# Reading a Nanobody Interface, One Change at a Time

The target is a lipocalin-like domain-containing protein from Spirosoma.

Target sequence: MSIRVLAILLLCGLAQSSFGQAKPVRTKTNLAKEITGVWALVDKPTDTASAGSRLKFIINGHWSMTQADTMSHVTTFHHGGSYTLADSTYSETIGYANGNTANYIGTTTVFSVRLKGNTLYLKGIGNPWNEVWKRLR

Starting nanobody, numbered sequentially along the chain: QVQLQESGGGLVQPGGSLRLSCAASGSTSSIKVMGWYRQAPGKQRELVAAISREGTTLYADSVKGRFTISRDNAKNTVYLQMNSLKPEDTAVYYCTAMRLGPFPDYWGQGTQVTVSS

Folding the sequences together gives this model.
């Protein structure tokens, strides 16, 4: 693959795109990029994330969550899968899990998303889950 | 640290009713969701019902229309009204408290519910 071929494949660095195409930036694209990252669960928006916090990873239509026991460092929870984002509606599905949550594979949970600085708010739609996450990356 | 104390389990005939209670004590300010899990012998623990401080509920499909979860925020207490009980409802019922998500941070010791003629 030459660098002059537009290898969305990576990267390559030189875009395969024809010269003269502009890369648009839009509000909906910005939200999808802005929720991408590594997030630590907190109780309140003013809290600081700590070691051993529950972590959520969001990237390119994939999400995962992990938490280890702070004493043994053995993973207590790990599950993840795909997500969709339409406007501010975020839907995540468990596609894989460790033994503690294996019976929830196939479950979809829907949230409305609001992002304020480095704080991600996931408010449950049709469920009681209201989550606040602090960006680590 | 949060402590959870269940009560209200017991033996009941099919079609009967029970009401479970669970009081939370300790550092309860971070607890946003309380609920109930159950575990039958040889089965995995499963979510039965959950309720937020604001009163938003979630039920397992197997109990919808028969069970009602409620909470008294002033007492930090959650209740599970179980009506039209069936033998398949036989399990240990655990009160749970969750900061966020369907995975409890705290568990009670459990209370046995047995539905048998």
């Amino acid at each position: 693959m030459s660098i002059r071929v537009l290898a969305i494949l990576l990267l390559c660095g030189l875009a395969q795109s024809s010269f003269g195409q502009a890369k648009p930036v839009r509000t909906k694209t910005n939200l999808a990029k802005e929720i991408t990252g590594v997030w630590a669960l907190v109780d309140k928006p003013t809290d600081t994330a700590s070691a051993g916090s529950r972590l959520k990873f969001i990237i390119n239509g994939h999400w995962s969550m992990t938490q280890a026991d702070t004493m043994s460092h053995v993973t207590t929870f790990h599950h993840g899968g795909s997500y969709t984002l339409a406007d501010s509606t975020y839907s995540e599905t468990i596609g894989y899990a460790n033994g503690n949550t294996a019976n929830y594979i196939g479950t979809t949970t829907v949230f409305s998303v609001r992002l304020k600085g480095n704080t991600l708010y996931l408010k449950g739609i049709g469920n009681p889950w209201n989550e606040v996450w602090k960006r680590l990356r | 640290q949060v402590q959870l104390q269940e009560s209200g389990g017991g033996l009941v005939q099919p079609g009967g009713s029970l009401r479970l209670s669970c009081a939370a004590s300790g550092s309860t300010s971070s607890i946003k969701v309380m609920g109930w899990y159950r575990q039958a012998p040889g089965k995995q623990r499963e979510l039965v019902a959950a309720i937020s401080r604001e009163g938003t509920t979630l039920y397992a499909d197997s109990v919808k229309g028969r069970f009602t979860i409620s909470r008294d925020n002033a007492k930090n207490t959650v209740y599970l009204q179980m009506n039209s009980l069936k033998p398949e409802d036989t399990a240990v019922y655990y009160c749970t408290a969750m900061r966020l998500g369907p995975f409890p941070d705290y568990w009670g010791q459990g209370t046995q519910v047995t539905v048998s003629s």

The structures and binding outcomes described here all come out of a model; none has been measured at the bench.

## 1. T56→I and L100→S

If we introduce T56→I in CDR2 and L100→S in CDR3, what we will see is much tighter predicted binding. This design becomes the running best. At 56, the binder's threonine rests against the target's P128; isoleucine keeps that contact and adds N127. At 100, leucine lies against the target's L41, N130 and E131. Serine gives up N130 but hydrogen-bonds to E131. A small polar side chain probably suits the charged E131 better than leucine does, although this design cannot separate the two changes.

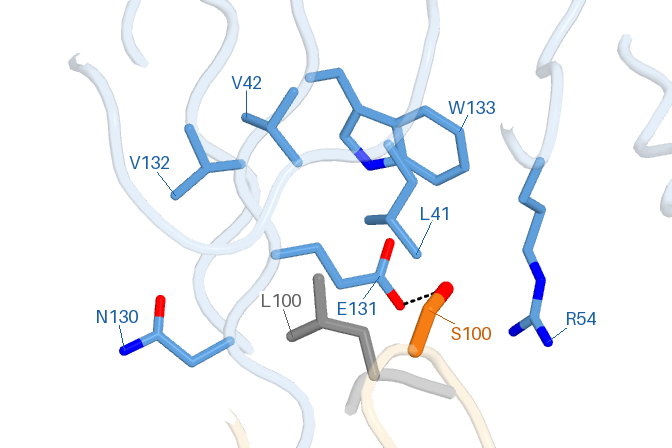
Close-up of L100→S, with the old side chain in gray, the new one in orange and target residues, including L41, N130 and E131, in blue. The close-ups each come from a single predicted structure, whose polar contacts are dashed; the discussion ignores those that don't recur across predictions.

## 2. S52→N

S52→N, in CDR2, is likely, relative to the running best, beneficial for binding the target, by the model's prediction. It is carried forward. The binder's serine only touches the target's P128. Asparagine keeps that contact and its side chain also hydrogen-bonds to P128's backbone. That added polar contact is the likely reason for the gain, which comes even though the binder's Q44 loses its contact with the target's N103.

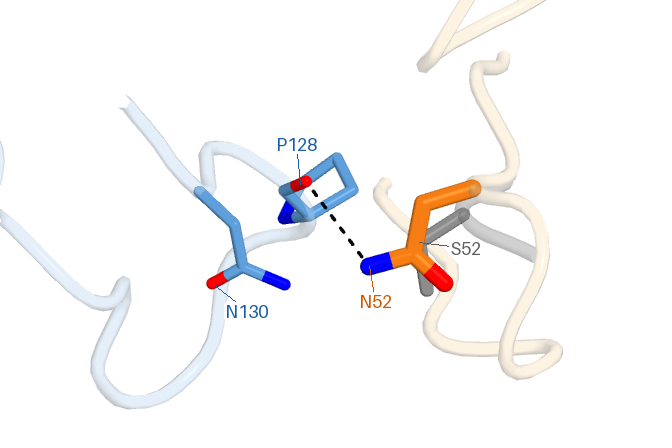
Close-up of S52→N beside the target's P128 and N130.

## 3. S30→I and G101→P

In terms of predicted binding, S30→I in CDR1 with G101→P in CDR3 is a step backward from the running best, which stays as it was. The binder's S30 sits against the target's D43; isoleucine has no steady contact there, perhaps because a greasy side chain suits a charged neighbor poorly. At 101, the backbone hydrogen bond moves from the target's E131 to R54, and proline gains contact with W129. The binder's K32 also loses its hydrogen bond to N130's backbone. The two changes came together, so neither can be blamed alone.

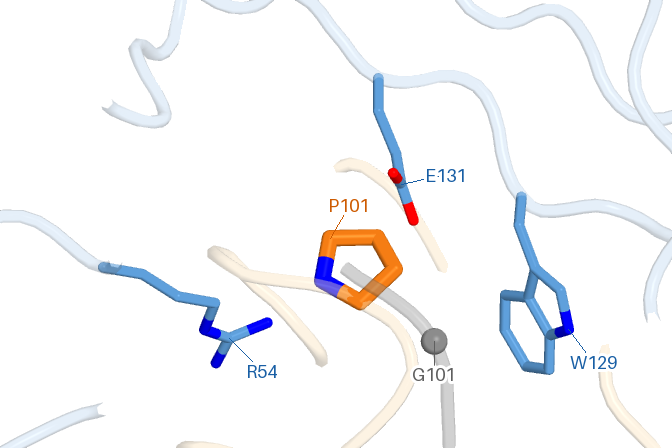
Close-up of G101→P with the target's R54, W129 and E131.

## 4. S30→R

Mutant: S30→R; predicted classification: affinity-neutral. The running best is unchanged. Arginine keeps the contact with the target's D43 and adds a salt bridge to it, as expected when a positive charge meets a negative one. Yet the prediction shows no gain, and the contacts do not explain why. An extra salt bridge is not automatically extra affinity.

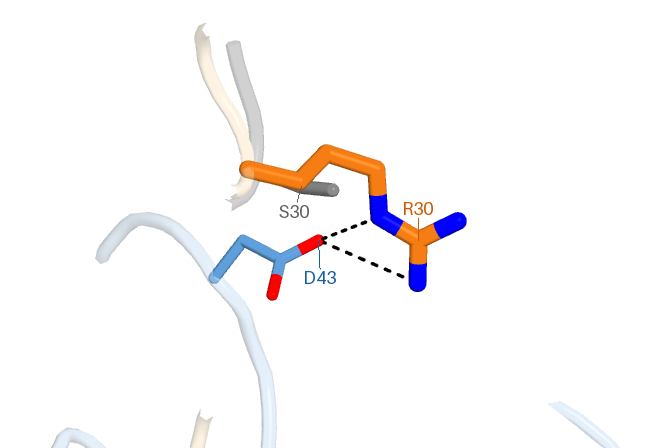
Close-up of S30→R facing the target's D43.

## 5. P102→F

P102→F, in CDR3, is predicted to be favorable for binding, and becomes part of the running best. The binder's proline touches the target's Y104 and W129 and makes a backbone hydrogen bond to Y104. Phenylalanine stays against Y104, exchanges W129 for T107, and loses that hydrogen bond. Nearby, the binder's L47 gains a backbone hydrogen bond to Y104, while S100 loses its contact with L41. With contacts both won and lost, the best inference is that a larger aromatic surface suits this patch.

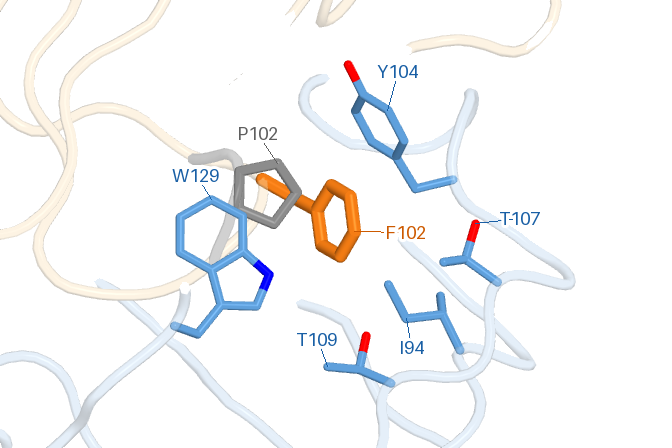
Close-up of P102→F among the target's Y104, T107 and W129.

## 6. G101→M and F103→A

G101→M with F103→A, both in CDR3 / the target: favorable, as predicted. Both changes are carried forward. The binder's G101 has almost no contact with the target. Methionine reaches W63, E92, I94, T109 and W129, and its backbone hydrogen-bonds to E131. At 103, phenylalanine lies against the target's T76, F77, N100 and T101; alanine keeps only F77, along with the backbone hydrogen bond to R54. The long, hydrophobic methionine plausibly more than repays what is lost at 103, but the pair was not split.

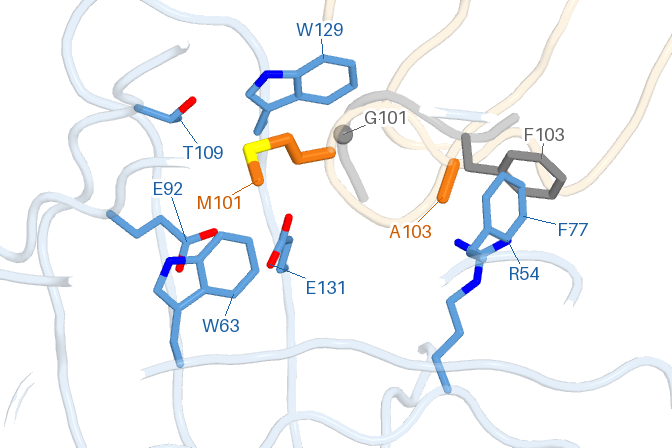
Close-up of G101→M and F103→A with the target's W63, E92, T109, W129 and F77.

## 7. N52→V

If we introduce N52→V, what we will see is much looser predicted binding. The running best keeps its asparagine. Valine still touches the target's P128, but its hydrocarbon side chain cannot make the hydrogen bond that N52 makes to P128's backbone. Losing that bond is the likely main cost. The binder's L58 also loses contact with the target's W129.

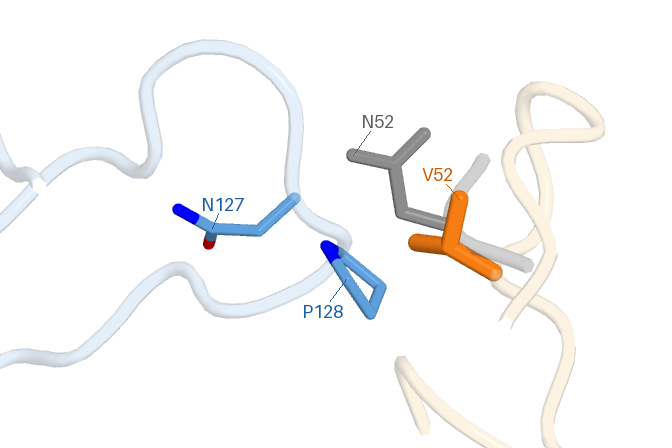
Close-up of N52→V beside the target's N127 and P128.

## 8. F102→W

F102→W is likely, relative to the running best, detrimental to binding the target, according to the prediction. F102 stays. Tryptophan touches the same target residues as phenylalanine: Y104, T107 and W129. The neighboring M101, however, loses its contact with the target's I94. Perhaps the bulkier ring crowds this region; its own contacts do not show a clear fault.

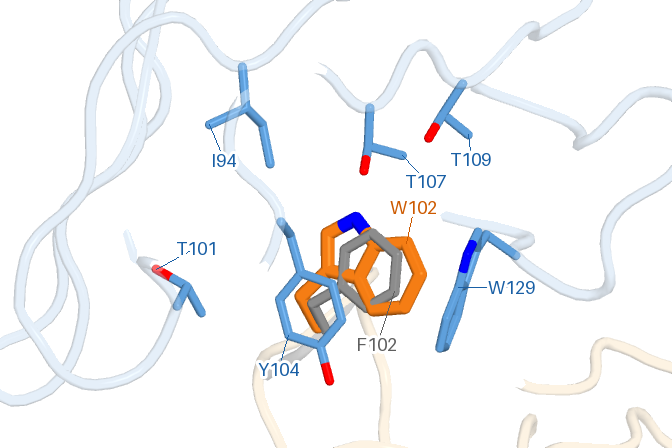
Close-up of F102→W with the target's Y104, T107, W129 and I94.

## 9. A50→N

In terms of predicted binding, A50→N, in CDR2, is a step backward from the running best, which is kept. The binder's alanine only grazes the target's P128. Asparagine grazes P128 and W129 without forming a hydrogen bond, and K32 loses its contact with the target's N130. A larger polar side chain may simply be unwelcome here, but these small shifts do not fully explain the loss.

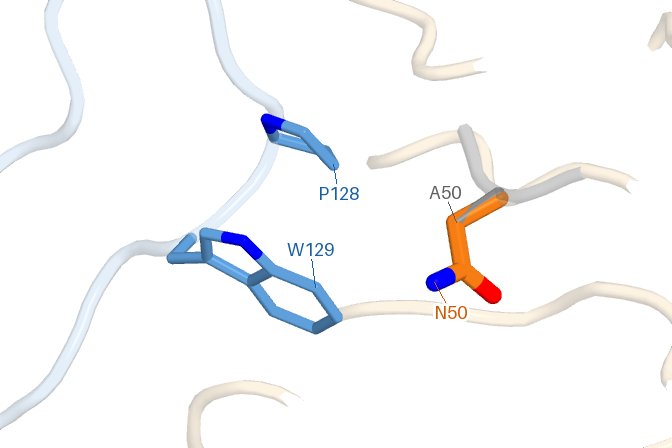
Close-up of A50→N near the target's P128 and W129.

## 10. I56→A

Mutant: I56→A; predicted classification: affinity-neutral. The running best remains in place. Isoleucine rests against the target's N127 and P128, whereas the much smaller alanine only brushes them. Since trimming the side chain makes no predicted difference, its contacts probably contribute little.

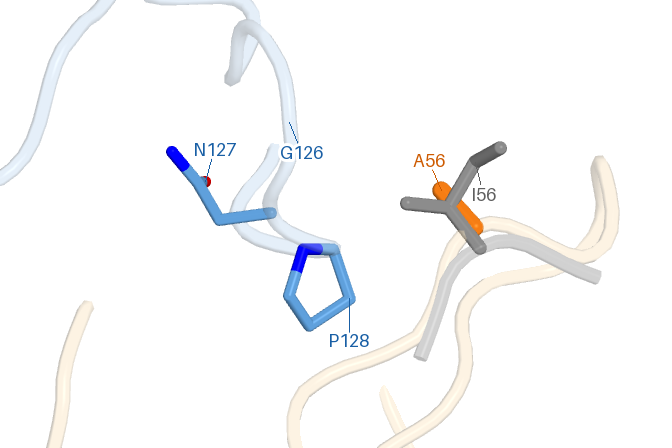
Close-up of I56→A with the target's G126, N127 and P128.

## 11. I56→F and L58→V

I56→F with L58→V, both in CDR2, is predicted to be unfavorable for binding, so neither is kept. Phenylalanine only skims the target's N127 and P128, where isoleucine sat firmly. At 58, leucine touches P128 and W129, but the shorter valine reaches only P128. The binder's M101 also loses the target's I94. Lost hydrophobic contact at W129 may contribute, though the bulk of F56 could matter too; the pair leaves this open.

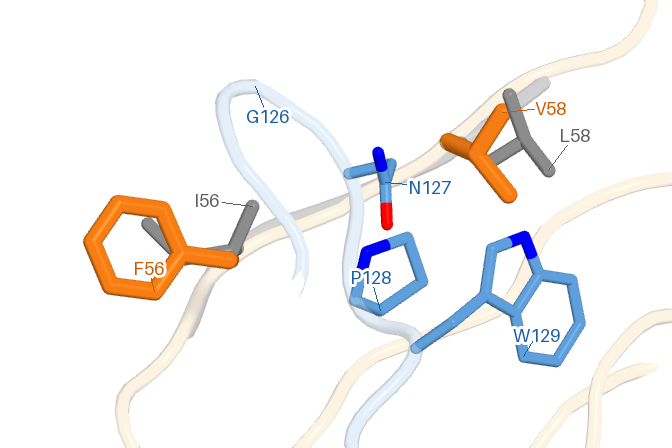
Close-up of I56→F and L58→V around the target's N127, P128 and W129.

## 12. M98→I

M98→I, in CDR3 / the target: no effect, by prediction. The running best keeps M98. Methionine and isoleucine both rest against the target's W129, and both are hydrophobic, which probably explains why the exchange is tolerated. The binder's P104 does lose its contact with the target's F77, without a predicted penalty overall.

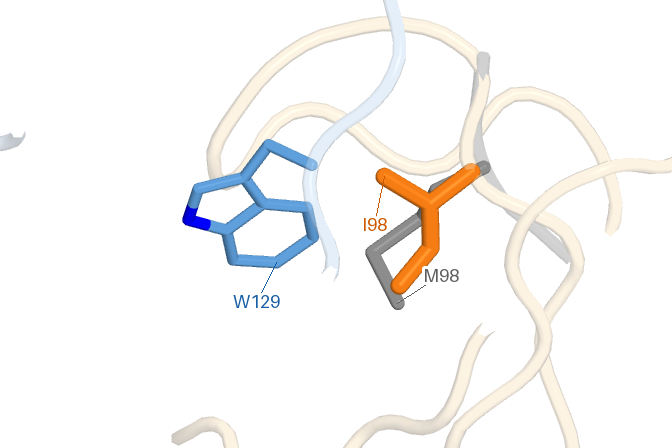
Close-up of M98→I against the target's W129.

## 13. S30→G and P104→I

If we introduce S30→G in CDR1 and P104→I in CDR3, what we will see is steady predicted binding. The running best does not change. Glycine hardly reaches the target's D43, and isoleucine hardly reaches F77, where serine and proline made firmer contact. The binder's Y37 and Q44 gain contacts with the target's Y104 and N103, while L58 loses W129. These gains and losses may offset one another.

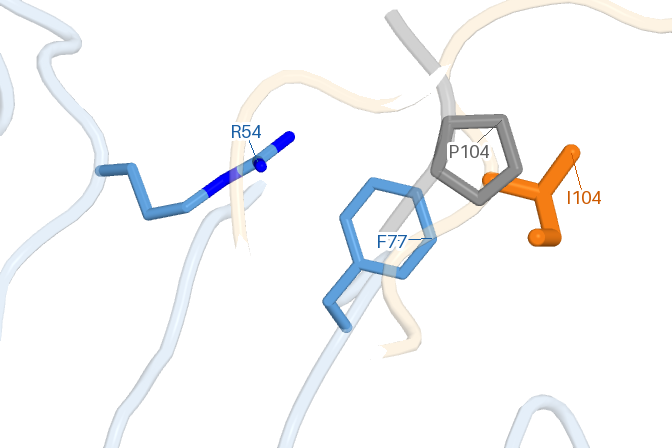
Close-up of P104→I with the target's R54 and F77.

## 14. S30→K and A103→H

S30→K with A103→H is likely, relative to the running best, neutral for binding the target, as modelled. Neither change is carried forward. Despite its positive charge, lysine only grazes the target's D43. Histidine replaces alanine's backbone hydrogen bond to R54 with one from its side chain, and touches R54, Q67 and F77. The wider contact at 103 brings no predicted net gain, and the contacts do not say why.

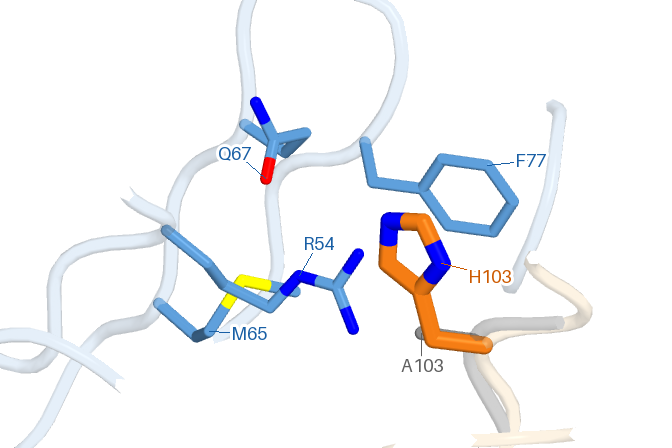
Close-up of A103→H among the target's R54, Q67 and F77.

## 15. N52→L

In terms of predicted binding, N52→L is a large step backward from the running best, which retains N52. The model cannot settle on a reliable placement for this variant, so its contacts cannot be read. What is certain is that leucine's side chain cannot form asparagine's hydrogen bond to the backbone of the target's P128, a likely part of the loss.

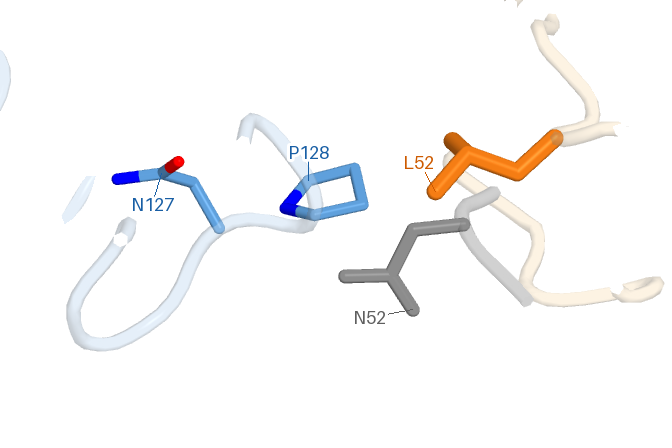
Close-up of N52→L beside the target's N127 and P128.

## 16. I56→T

Mutant: I56→T; predicted classification: affinity-neutral. The running best stands. Threonine, the starting residue here, touches the target's N127 and P128 just as isoleucine does. Similar contact from a side chain of similar size fits the unchanged prediction.

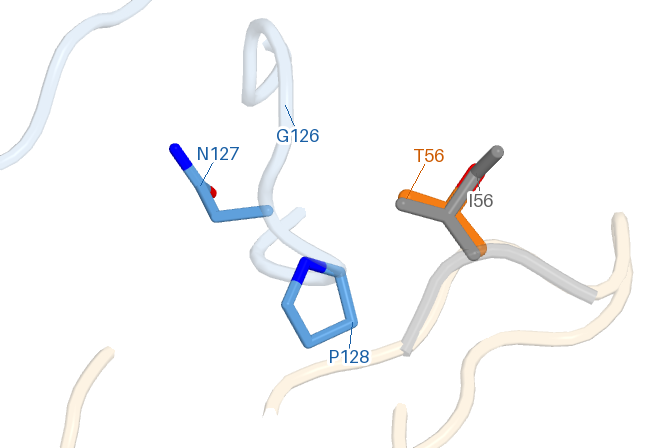
Close-up of I56→T with the target's G126, N127 and P128.

## 17. M101→F

M101→F is predicted to be unfavorable for binding, and M101 is retained. Phenylalanine keeps the target's T109 and W129 and the backbone hydrogen bond to E131, but loses W63, E92 and I94. The binder's F102 also loses W129. The rigid ring probably fills this site less well than methionine's flexible chain.

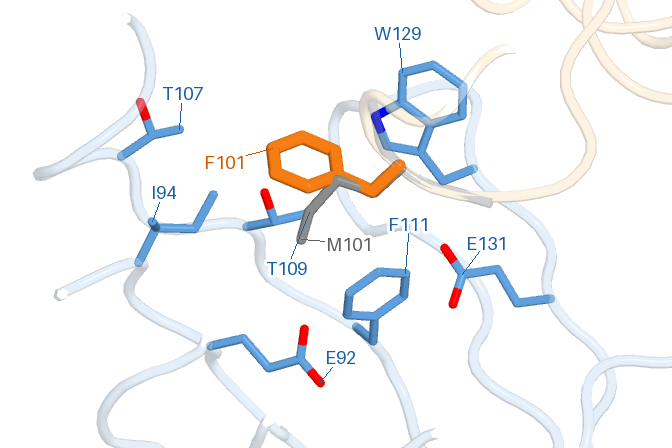
Close-up of M101→F with the target's E92, I94, T109, W129 and E131.

## 18. N52→M and S100→D

N52→M with S100→D / the target: strongly unfavorable, as predicted. The running best is left intact. Again the model gives no trustworthy placement for the new side chains. Methionine cannot replace asparagine's side-chain hydrogen bond to P128, and aspartate would bring a negative charge to a position that lies against the target's E131, also negative. Either could hurt; the pair does not tell us which dominates.

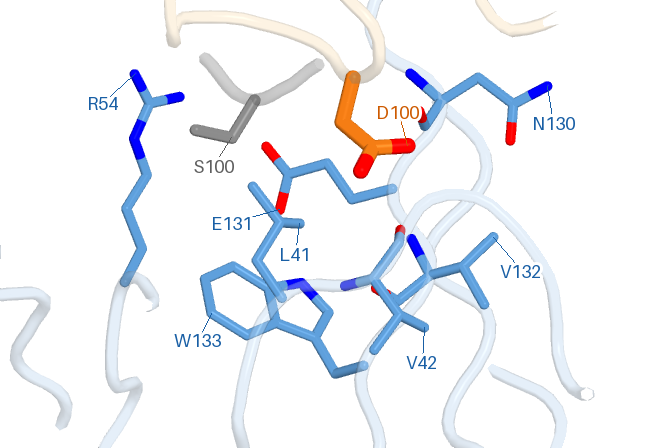
Close-up of S100→D, laid onto the earlier design's pose, with the target's L41, R54, N130 and E131.

## The final design

The overall best is the design reached with G101→M and F103→A, predicted to bind far better than the start.

Final nanobody: QVQLQESGGGLVQPGGSLRLSCAASGSTSSIKVMGWYRQAPGKQRELVAAINREGITLYADSVKGRFTISRDNAKNTVYLQMNSLKPEDTAVYYCTAMRSMFAPDYWGQGTQVTVSS

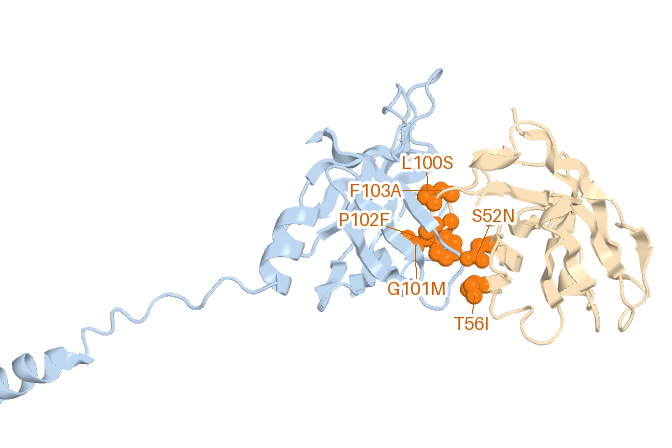
The whole final complex, with the target in pale blue, the binder in pale orange and the side chains that differ from the start as orange spheres.

## What this target wants from a binder

The predictions favor asparagine at 52, where a polar side chain can bond to the backbone of the target's P128. Serine does less well, and the hydrophobic replacements V and L do far worse; M also fails, though alongside S100→D.

At 101, they favor a long, flexible hydrophobic side chain among the target's W63, I94, T109 and W129. Phenylalanine is worse there. At 102, phenylalanine is favored over both proline and the bulkier tryptophan.

Small, polar serine looks right at 100, near the target's E131. It arrived with T56→I, but I56→T later proves neutral, which hints that serine supplied most of that early gain. Avoid aspartate there as a precaution; its effect was never isolated.

Other positions are more forgiving. Position 56 accepts I, T or A, and 98 accepts M or I. Position 30 tolerates S or R, and G or K in paired changes; isoleucine appeared only in a losing pair. Keep 50 small, and keep leucine at 58, with the caution that L58→V was tested only alongside I56→F.